Fitting an antibody Fv to a BldC family transcriptional regulator

The antibody covered a surface of helices and loops on a BldC family transcriptional regulator from Micrococcales. One helix presented arginines and a tryptophan, the following loop exposed its backbone, and a further stretch was rich in acidic side chains. All structures and effects on binding described here are computed predictions, plausible but never measured.

Target: MPQTPHPQLLTSGEVAEIFRVNPRTVRRWAEAGTLSSIRTVGGHFRYDRLEVENLLEGGREEQDPGA

Starting design: VH: EVQLQQSGPELVRPGASMKISCKASGYTFTSYVMNWVKQSHGKNLEWIGLIRPFRGTTSYNQKFKGKATLTVDKSSSTAYMELLSLTSEDSAVYYCARQRLFGGAVVFGDYWGQGTTLTVSS VL: QAVVTQESALTTSPGETVTLTCRSSTGAITEDDNVNWVQEKPDHLFTGLIGGTSIRVPGVPARFSGSLIGDKAALTITGAQTEDEAIYFCALLYDQLAVFGGGTKLTVL

Modelled complex:
């Protein structure tokens, strides 16, 4: 079997950059249950990169590709 | 075209368990949240919970913890809700409802299943 | 858990503008909140109308709009039509939960 990719956790800022939205928007998505969140020892929220990429894939399927 | 097709109406005895299915088609199942909603007496809506199909993670209304269990089968694009220890108070119409992002906003219920009527008879 | 309150019933006439409101027990509804509006027509026909307080779901007629008015969320129907006779629910999405209001029965006479 190929090596399993190591899971990567993203900050709200990193997710916001991927979607080109404000970090407050990412927080609203998490509060609405769109994304699971993981709390660090320091109390900050983190998001699963694969879950985020999956969400992005769904968005692309419904957007005009000419952007 | 997006469709959510729910399993048919059920008549069950008190104390039984039953599972309602919601088969999704016309979109990438794992990229959208699925919600479950109870409608009692043709009136009030109560949110039961949601499931994120990509990893199967859930959030529940506290009222329905221990009553409802949400799962998915990604290979068949089907969401399930199991209701346990049924009583007459569980008699209602149950809906699945898709949740998406649009224009940066969260949209609840852009598509709904047709509803599943559950009757718990004594 | 929040309590979401709506008018129980409103009556309007074809061509008139009507506004439905949605109030949260947790305080003022702001642009940081997730408010959705859902329409129920006879025979359990549900349709999402508005998400993110003001974003119209694709395919929803332009006469429907969402906004904030004072401390409440609002759904406005500009030029109501007879087919708009329905029950309208608002939903507040917060803390990975959703809470519905009791619904407003709109009658168009």
């Amino acid at each position: 079997m190929p090596q399993t990719p190591h899971p990567q956790l993203l900050t709200s800022g990193e997710v916001a950059e991927i979607f080109r939205v404000n970090p407050r928007t990412v927080r609203r998505w998490a509060e609405a249950g769109t994304l699971s969140s993981i709390r660090t020892v320091g109390g900050h929220f983190r998001y699963d990169r694969l879950e985020v990429e999956n969400l992005l894939e769904g968005g692309r399927e419904e957007q005009d590709p000419g952007a | 075209e997006v469709q959510l097709q729910q399993s048919g109406p059920e008549l069950v005895r008190p104390g039984a368990s039953m599972k309602i299915s919601c088969k999704a088609s016309g979109y990438t199942f794992t990229s959208y949240v699925m919600n479950w909603v109870k409608q009692s007496h043709g009136k009030n809506l109560e949110w039961i919970g949601l499931i994120r199909p990509f990893r199967g993670t859930t959030s529940y209304n506290q009222k329905f913890k221990g009553k409802a269990t949400l799962t998915v089968d990604k290979s068949s694009s089907t969401a399930y809700m199991e209701l346990l220890s049924l009583t007459s108070e569980d008699s209602a119409v149950y809906y699945c409802a898709r949740q998406r992002l649009f224009g940066g906003a969260v949209v609840f219920g852009d598509y709904w299943g047709q509803g599943t009527t559950l009757t718990v008879s004594s | 858990q929040a309590v979401v309150t709506q008018e129980s019933a409103l009556t309007t006439s074809p061509g008139e503008t009507v506004t439905l409101t949605c109030r949260s027990s947790t305080g003022a509804i702001t642009e940081d909140d997730n408010v959705n509006w859902v329409q129920e027509k006879p025979d359990h026909l549900f349709t999402g109308l508005i998400g993110g307080t003001s974003i119209r779901v694709p395919g929803v007629p332009a006469r429907f709009s969402g906004s904030l008015i004072g401390d409440k969320a609002a759904l406005t129907i500009t030029g109501a039509q007879t087919e708009d006779e329905a029950i309208y629910f608002c939903a507040l999405l917060y803390d990975q939960l959703a809470v519905f209001g009791g619904g407003t029965k709109l009658t168009v006479l």

The prefixes H: and L: mark the antibody's heavy and light chains, and target residues have no prefix. Numbering runs sequentially along each chain.

In the starting design, which was the first baseline, H:R98 and H:R100 formed salt bridges with E62, and H:R55 paired with D48. H:R52 lay along the loop from G33 to S36, while H:L101 and H:V106 rested against W29. L:D32 paired with R24 and R28.

The first candidate combined H:T57S, L:D95G and L:Q96M, and predicted binding was reduced. Serine lost the hydrogen bond from H:T57 to S36. L:M96 kept a backbone hydrogen bond with E31, but L:G95 did not, perhaps because glycine loosened the loop.

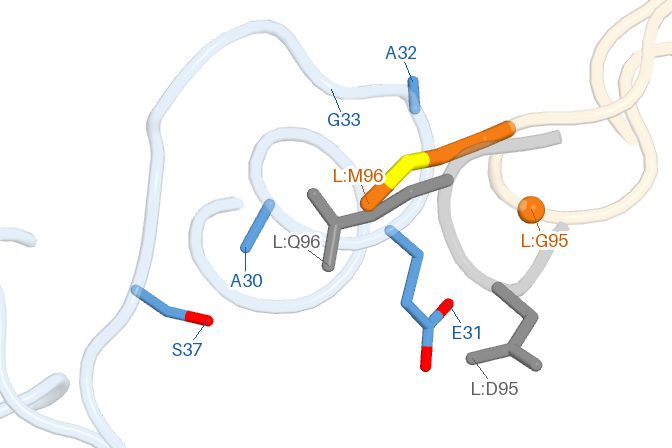
L:Q96M and L:D95G near E31, A32 and G33, with old side chains gray, new ones orange and target residues blue. The close-ups each come from a single predicted structure, whose polar contacts are dashed; the discussion ignores those that don't recur across predictions.

With H:Y32G, H:R52Q, L:D95N and L:Q96V, predicted binding was essentially unchanged, and the baseline stayed. Glycine gave up the tyrosine's contacts with E62, and L:N95 lost the backbone bond to E31. In a shifted pose, H:Q52 hydrogen bonded to the T34 backbone and E51 instead of G33 and S36, which may have offset the losses.

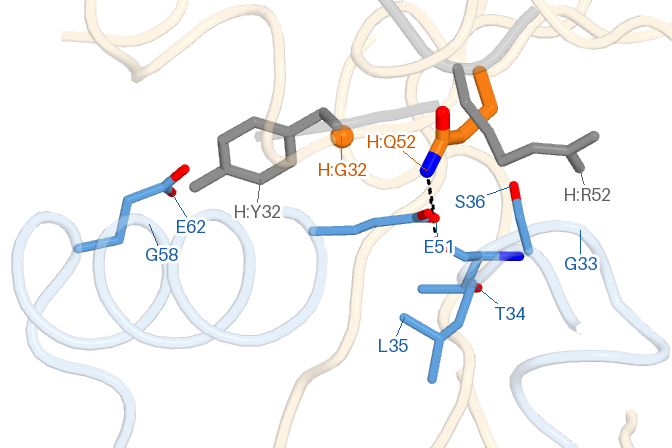
H:R52Q and H:Y32G with the G33 to S36 loop, E51 and E62.

H:T28K, H:V33I and H:R55V together left predicted affinity about level and were not kept. Lysine exchanged a hydrogen bond to E61 for a salt bridge with E57, while H:V55 gave up the salt bridge with D48 and leaned on E51. H:I33 still met T34. The gain and loss in charge pairing may have cancelled.

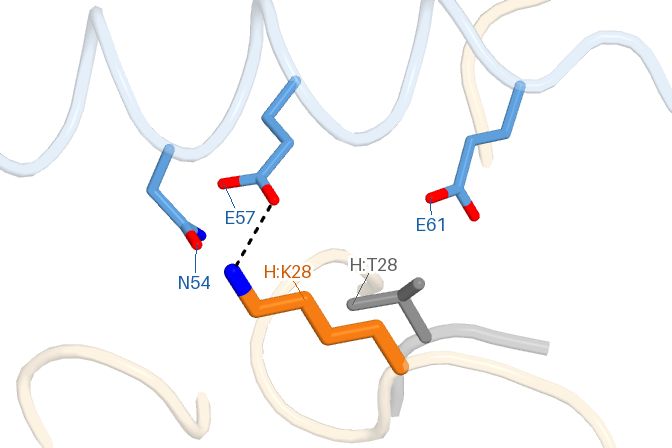
H:T28K beside N54, E57 and E61.

The candidate carrying H:S31K, H:Y32H, H:R52V and H:R55I was far inferior by the score. It could not be placed reliably on the target, so its contacts were unknown. The old residues had made polar contacts with N54, E62, G33, S36 and D48, and aliphatic side chains could not have replaced the arginines' hydrogen bonds.

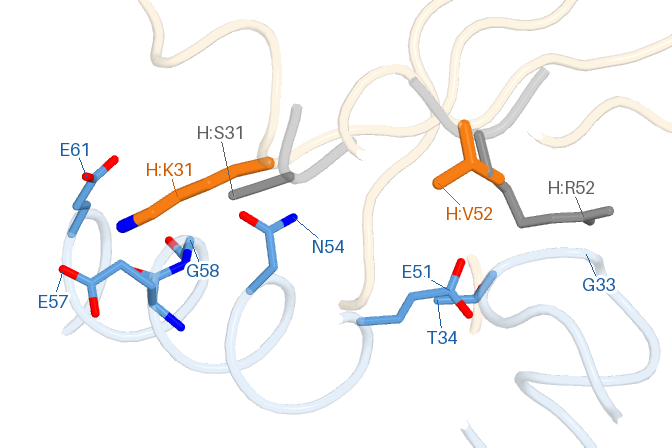
H:R52V and H:S31K laid onto the baseline pose, near G33, T34, E51 and N54.

After H:R52F, H:R100D and L:L93F, predicted affinity decreased sharply, and no dependable binding arrangement emerged. H:R100 had paired with E62, which an aspartate would be expected to repel. Phenylalanine also lacked the donors that H:R52 had offered the target's loop. Either change could have contributed.

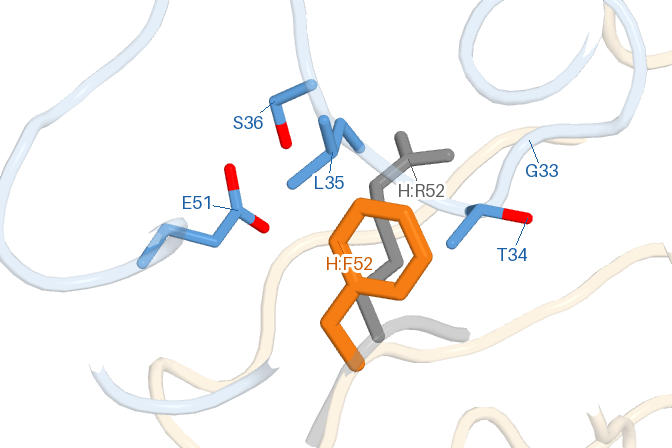
H:R52F laid onto the baseline pose, beside G33 to S36 and E51.

H:R52L, H:T57H and L:D95N made the modelled interaction much weaker, again leaving the pose uncertain. Both H:R52 and H:T57 had hydrogen bonded to S36, so replacing them together plausibly released that part of the loop.

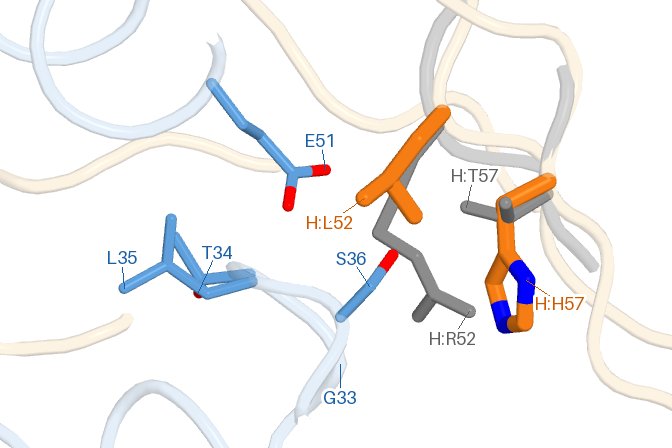
H:R52L and H:T57H laid onto the baseline pose, around G33 to S36.

A candidate with H:L50T, H:F54Y, L:N34L and L:Y94Q was inferior by the score. H:Y54 covered L50, E51 and N54 as phenylalanine had, and H:T50 and L:Q94 only grazed the target. L:L34 stayed against R28 but could not reproduce the asparagine's hydrogen bond to its backbone. Elsewhere, H:Y32 lost hold of E62, another possible cost.

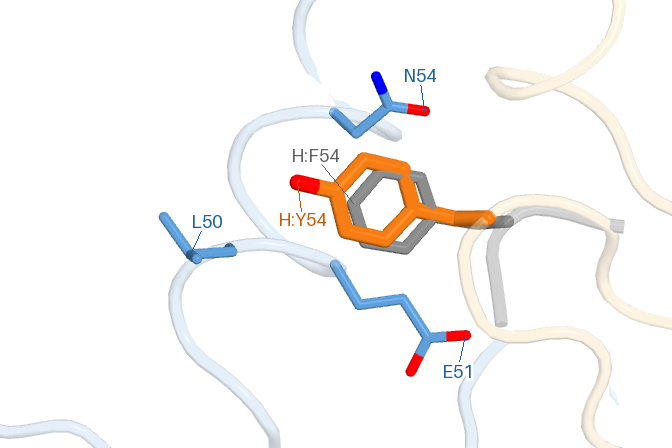
H:F54Y against the target's L50, E51 and N54.

Predicted binding was greatly reduced by H:S31Q, H:L50I, H:R52T and H:F54V. The short H:T52 bonded to E51 and no longer lay along G33 to S36. The pose moved, and hydrogen bonds to E61, N54 and E62 were lost. New packing, including H:I50 against G33, apparently did not compensate.

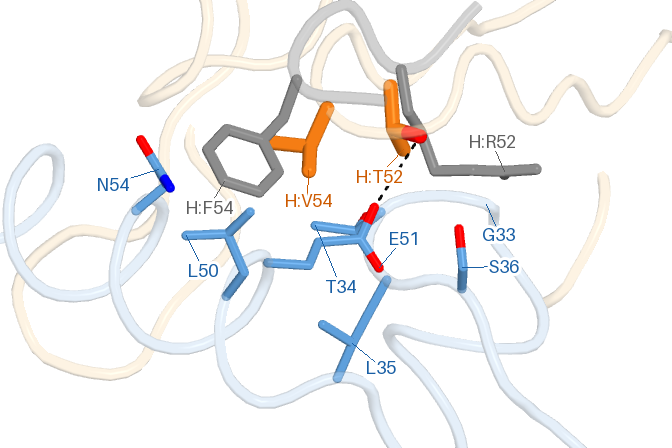
H:R52T and H:F54V with G33 to S36, L50, E51 and N54.

With H:R55H, H:V106P and L:L93Q, predicted affinity increased. Histidine replaced the salt bridge to D48 with a hydrogen bond and also lay against E51. H:P106 and L:Q93 both touched A32, although proline lost the valine's contact with W29. L:E31, L:D33 and L:N34 gained hydrogen bonds to R28, while H:Y32 and H:R98 let go of E62. Proline may have stiffened its loop helpfully, but no edit was tested alone. All three entered the baseline.

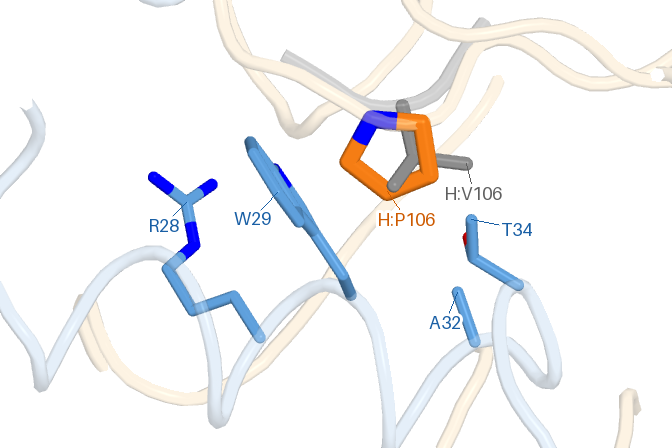
H:V106P among R28, W29, A32 and T34.

On that baseline, H:Y32K, L:E31D, L:D33H and L:Q96N made the modelled interaction stronger and were carried forward. Lysine kept the tyrosine's hydrogen bond to the G58 backbone and added a salt bridge with E62, a natural match for this acidic stretch. L:N96 retained the backbone bond with E31. L:D31 and L:H33 lost their backbone bonds to R28, but L:D32 gained a salt bridge there. Better charge pairing was a likely reason for the gain.

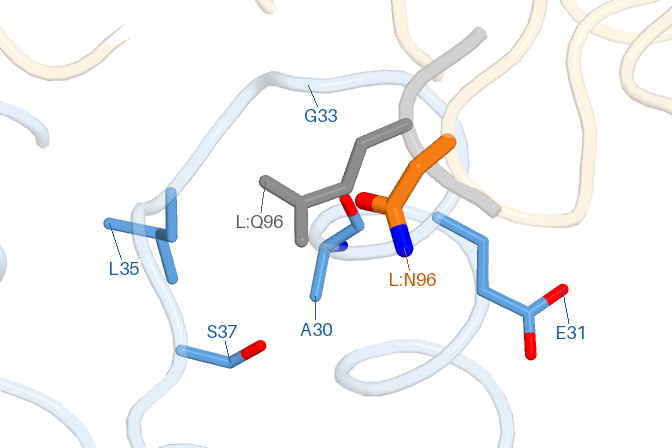
L:Q96N near A30, E31 and G33.

The edits H:S31A, H:H55F and L:D95S made no clear difference to predicted binding and were set aside. Phenylalanine traded the hydrogen bond to D48 for packing against D48 and E51, suggesting that the bond was replaceable. H:A31 remained at the margin of the interface, and L:S95 kept the bond to E31, which depended on its backbone.

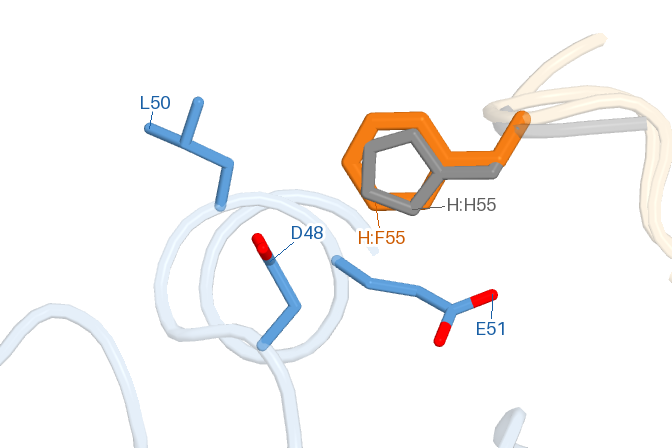
H:H55F beside D48, L50 and E51.

Combining H:T28V, H:L101F, H:G104R and L:D32S gave a candidate far inferior by the score, with no trustworthy pose. Serine removed the charge that had paired with R24 and R28, and valine removed the hydroxyl that had bonded to E61. The larger H:F101 and H:R104 may also have crowded W29.

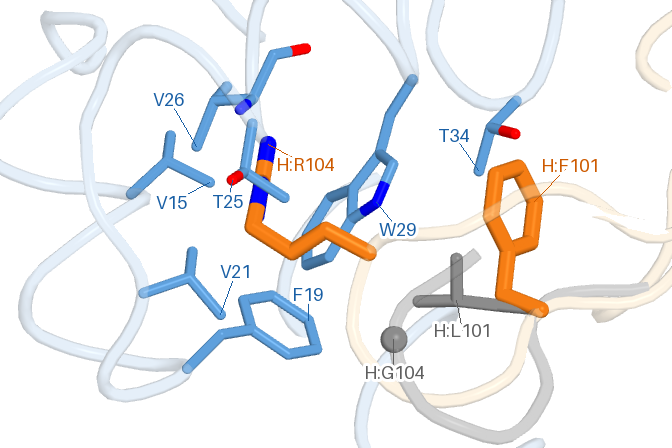
H:G104R and H:L101F laid onto the baseline pose, near F19, V21, T25 and W29.

Predicted binding was improved by H:V33T, H:A105Y and H:V107L, which joined the baseline. H:V33 had only brushed G33 and T34, whereas the similarly shaped threonine offered a hydroxyl that bonded to the G33 backbone. H:Y105 scarcely reached W29, and H:L107 made no lasting contact. Nearby, H:S31 settled against N54, while H:R52 lost its own bond to G33. Threonine offered the most direct explanation, although the other edits could have acted through loop shape.

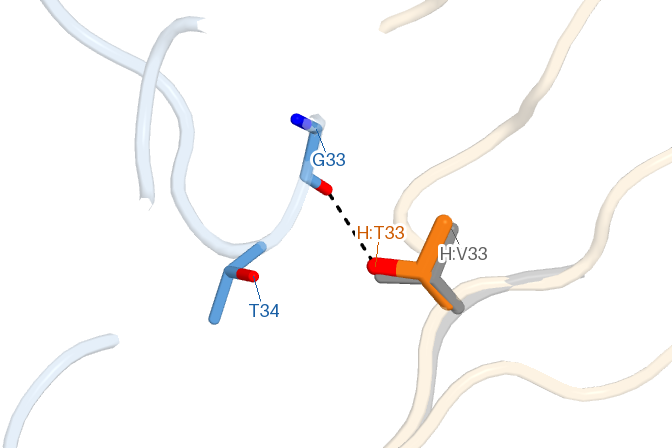
H:V33T next to G33 and T34.

H:K32Y, H:T33V, H:H55R and L:Q93L restored starting residues, and predicted affinity decreased greatly. Tyrosine still bonded to G58 and E62 but lacked the lysine's charge. Valine and leucine lost the hydrogen bonds to the backbones of G33 and A32. H:R55 recovered its salt bridge with D48, apparently too little to compensate. The result supported the replaced residues as a group without singling one out.

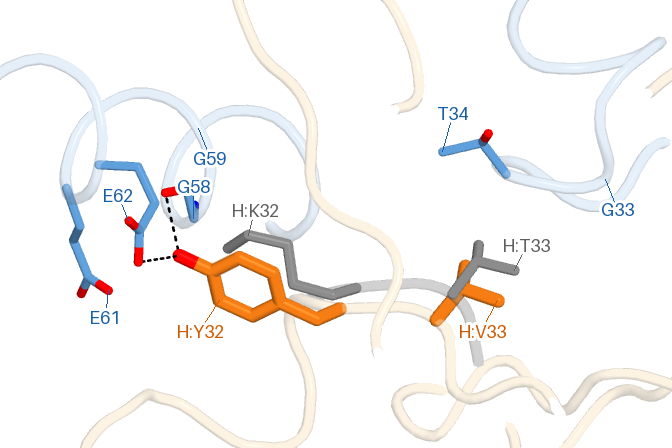
H:K32Y and H:T33V with G33, T34, G58 and E62.

The modelled interaction became much weaker with H:T30S, H:R52S and H:G104I. H:S30 still bonded to N54, and H:I104 kept the backbone bond to W29 while adding packing against V21 and W29. The clearest loss was at H:S52, which bonded to E51 and left G33, L35 and S36, probably because it was too short to span them.

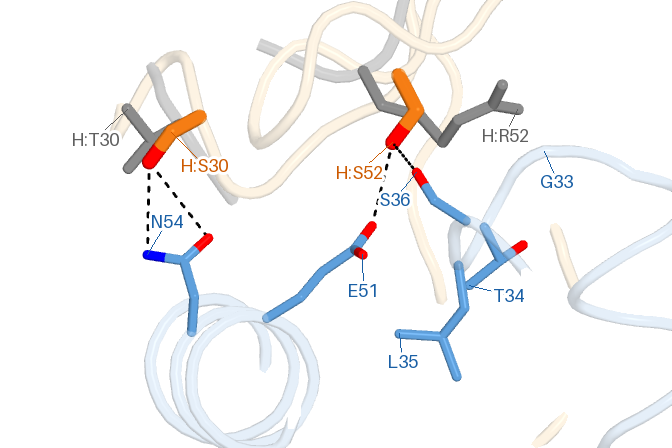
H:R52S and H:T30S near G33 to S36, E51 and N54.

The best design was therefore the baseline completed by H:V33T, H:A105Y and H:V107L. It also carried H:Y32K, H:R55H, H:V106P, L:E31D, L:D33H, L:L93Q and L:Q96N. It was far superior to the start by the score, and its interface was predicted with confidence.

Final design: VH: EVQLQQSGPELVRPGASMKISCKASGYTFTSKTMNWVKQSHGKNLEWIGLIRPFHGTTSYNQKFKGKATLTVDKSSSTAYMELLSLTSEDSAVYYCARQRLFGGYPLFGDYWGQGTTLTVSS VL: QAVVTQESALTTSPGETVTLTCRSSTGAITDDHNVNWVQEKPDHLFTGLIGGTSIRVPGVPARFSGSLIGDKAALTITGAQTEDEAIYFCALQYDNLAVFGGGTKLTVL

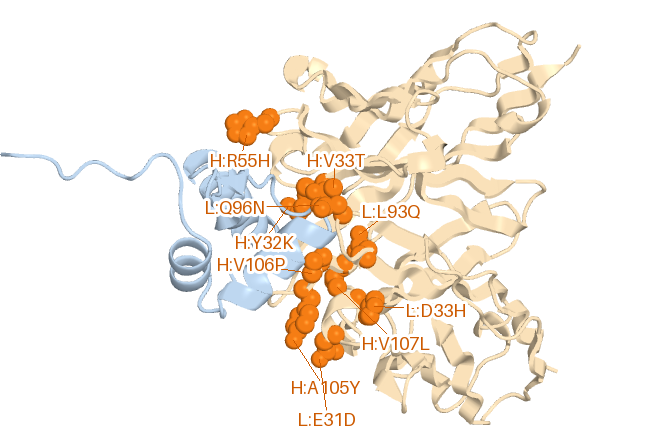
The whole final complex, with the target pale blue, the binder pale orange and side chains that differ from the start as orange spheres.

For this target, the predictions favored complementary charges: H:K32 and H:R98 facing E62, and L:D32 facing R24 and R28. They also favored polar side chains that could bond to exposed backbone, as H:T33 did at G33 and L:Q93 and H:Q99 did at A32. Nonpolar packing came from H:L101 and H:P106 around W29 and from H:F54 over L50, E51 and N54. Either histidine or phenylalanine suited the site beside D48, while L:D95 and L:N96 held E31 through their backbones.

Along G33 to S36, the predictions favored a long side chain able to donate hydrogen bonds, as in H:R52. Only the candidate with glutamine there held level, and every candidate with a short or nonpolar replacement fared far worse. Such replacements were the clearest thing to avoid, followed by reversing the charge near E62, removing the acid near R24 and R28, and making the partners of the A32 and G33 backbone nonpolar. Because edits always came in groups, each of these preferences remained an inference.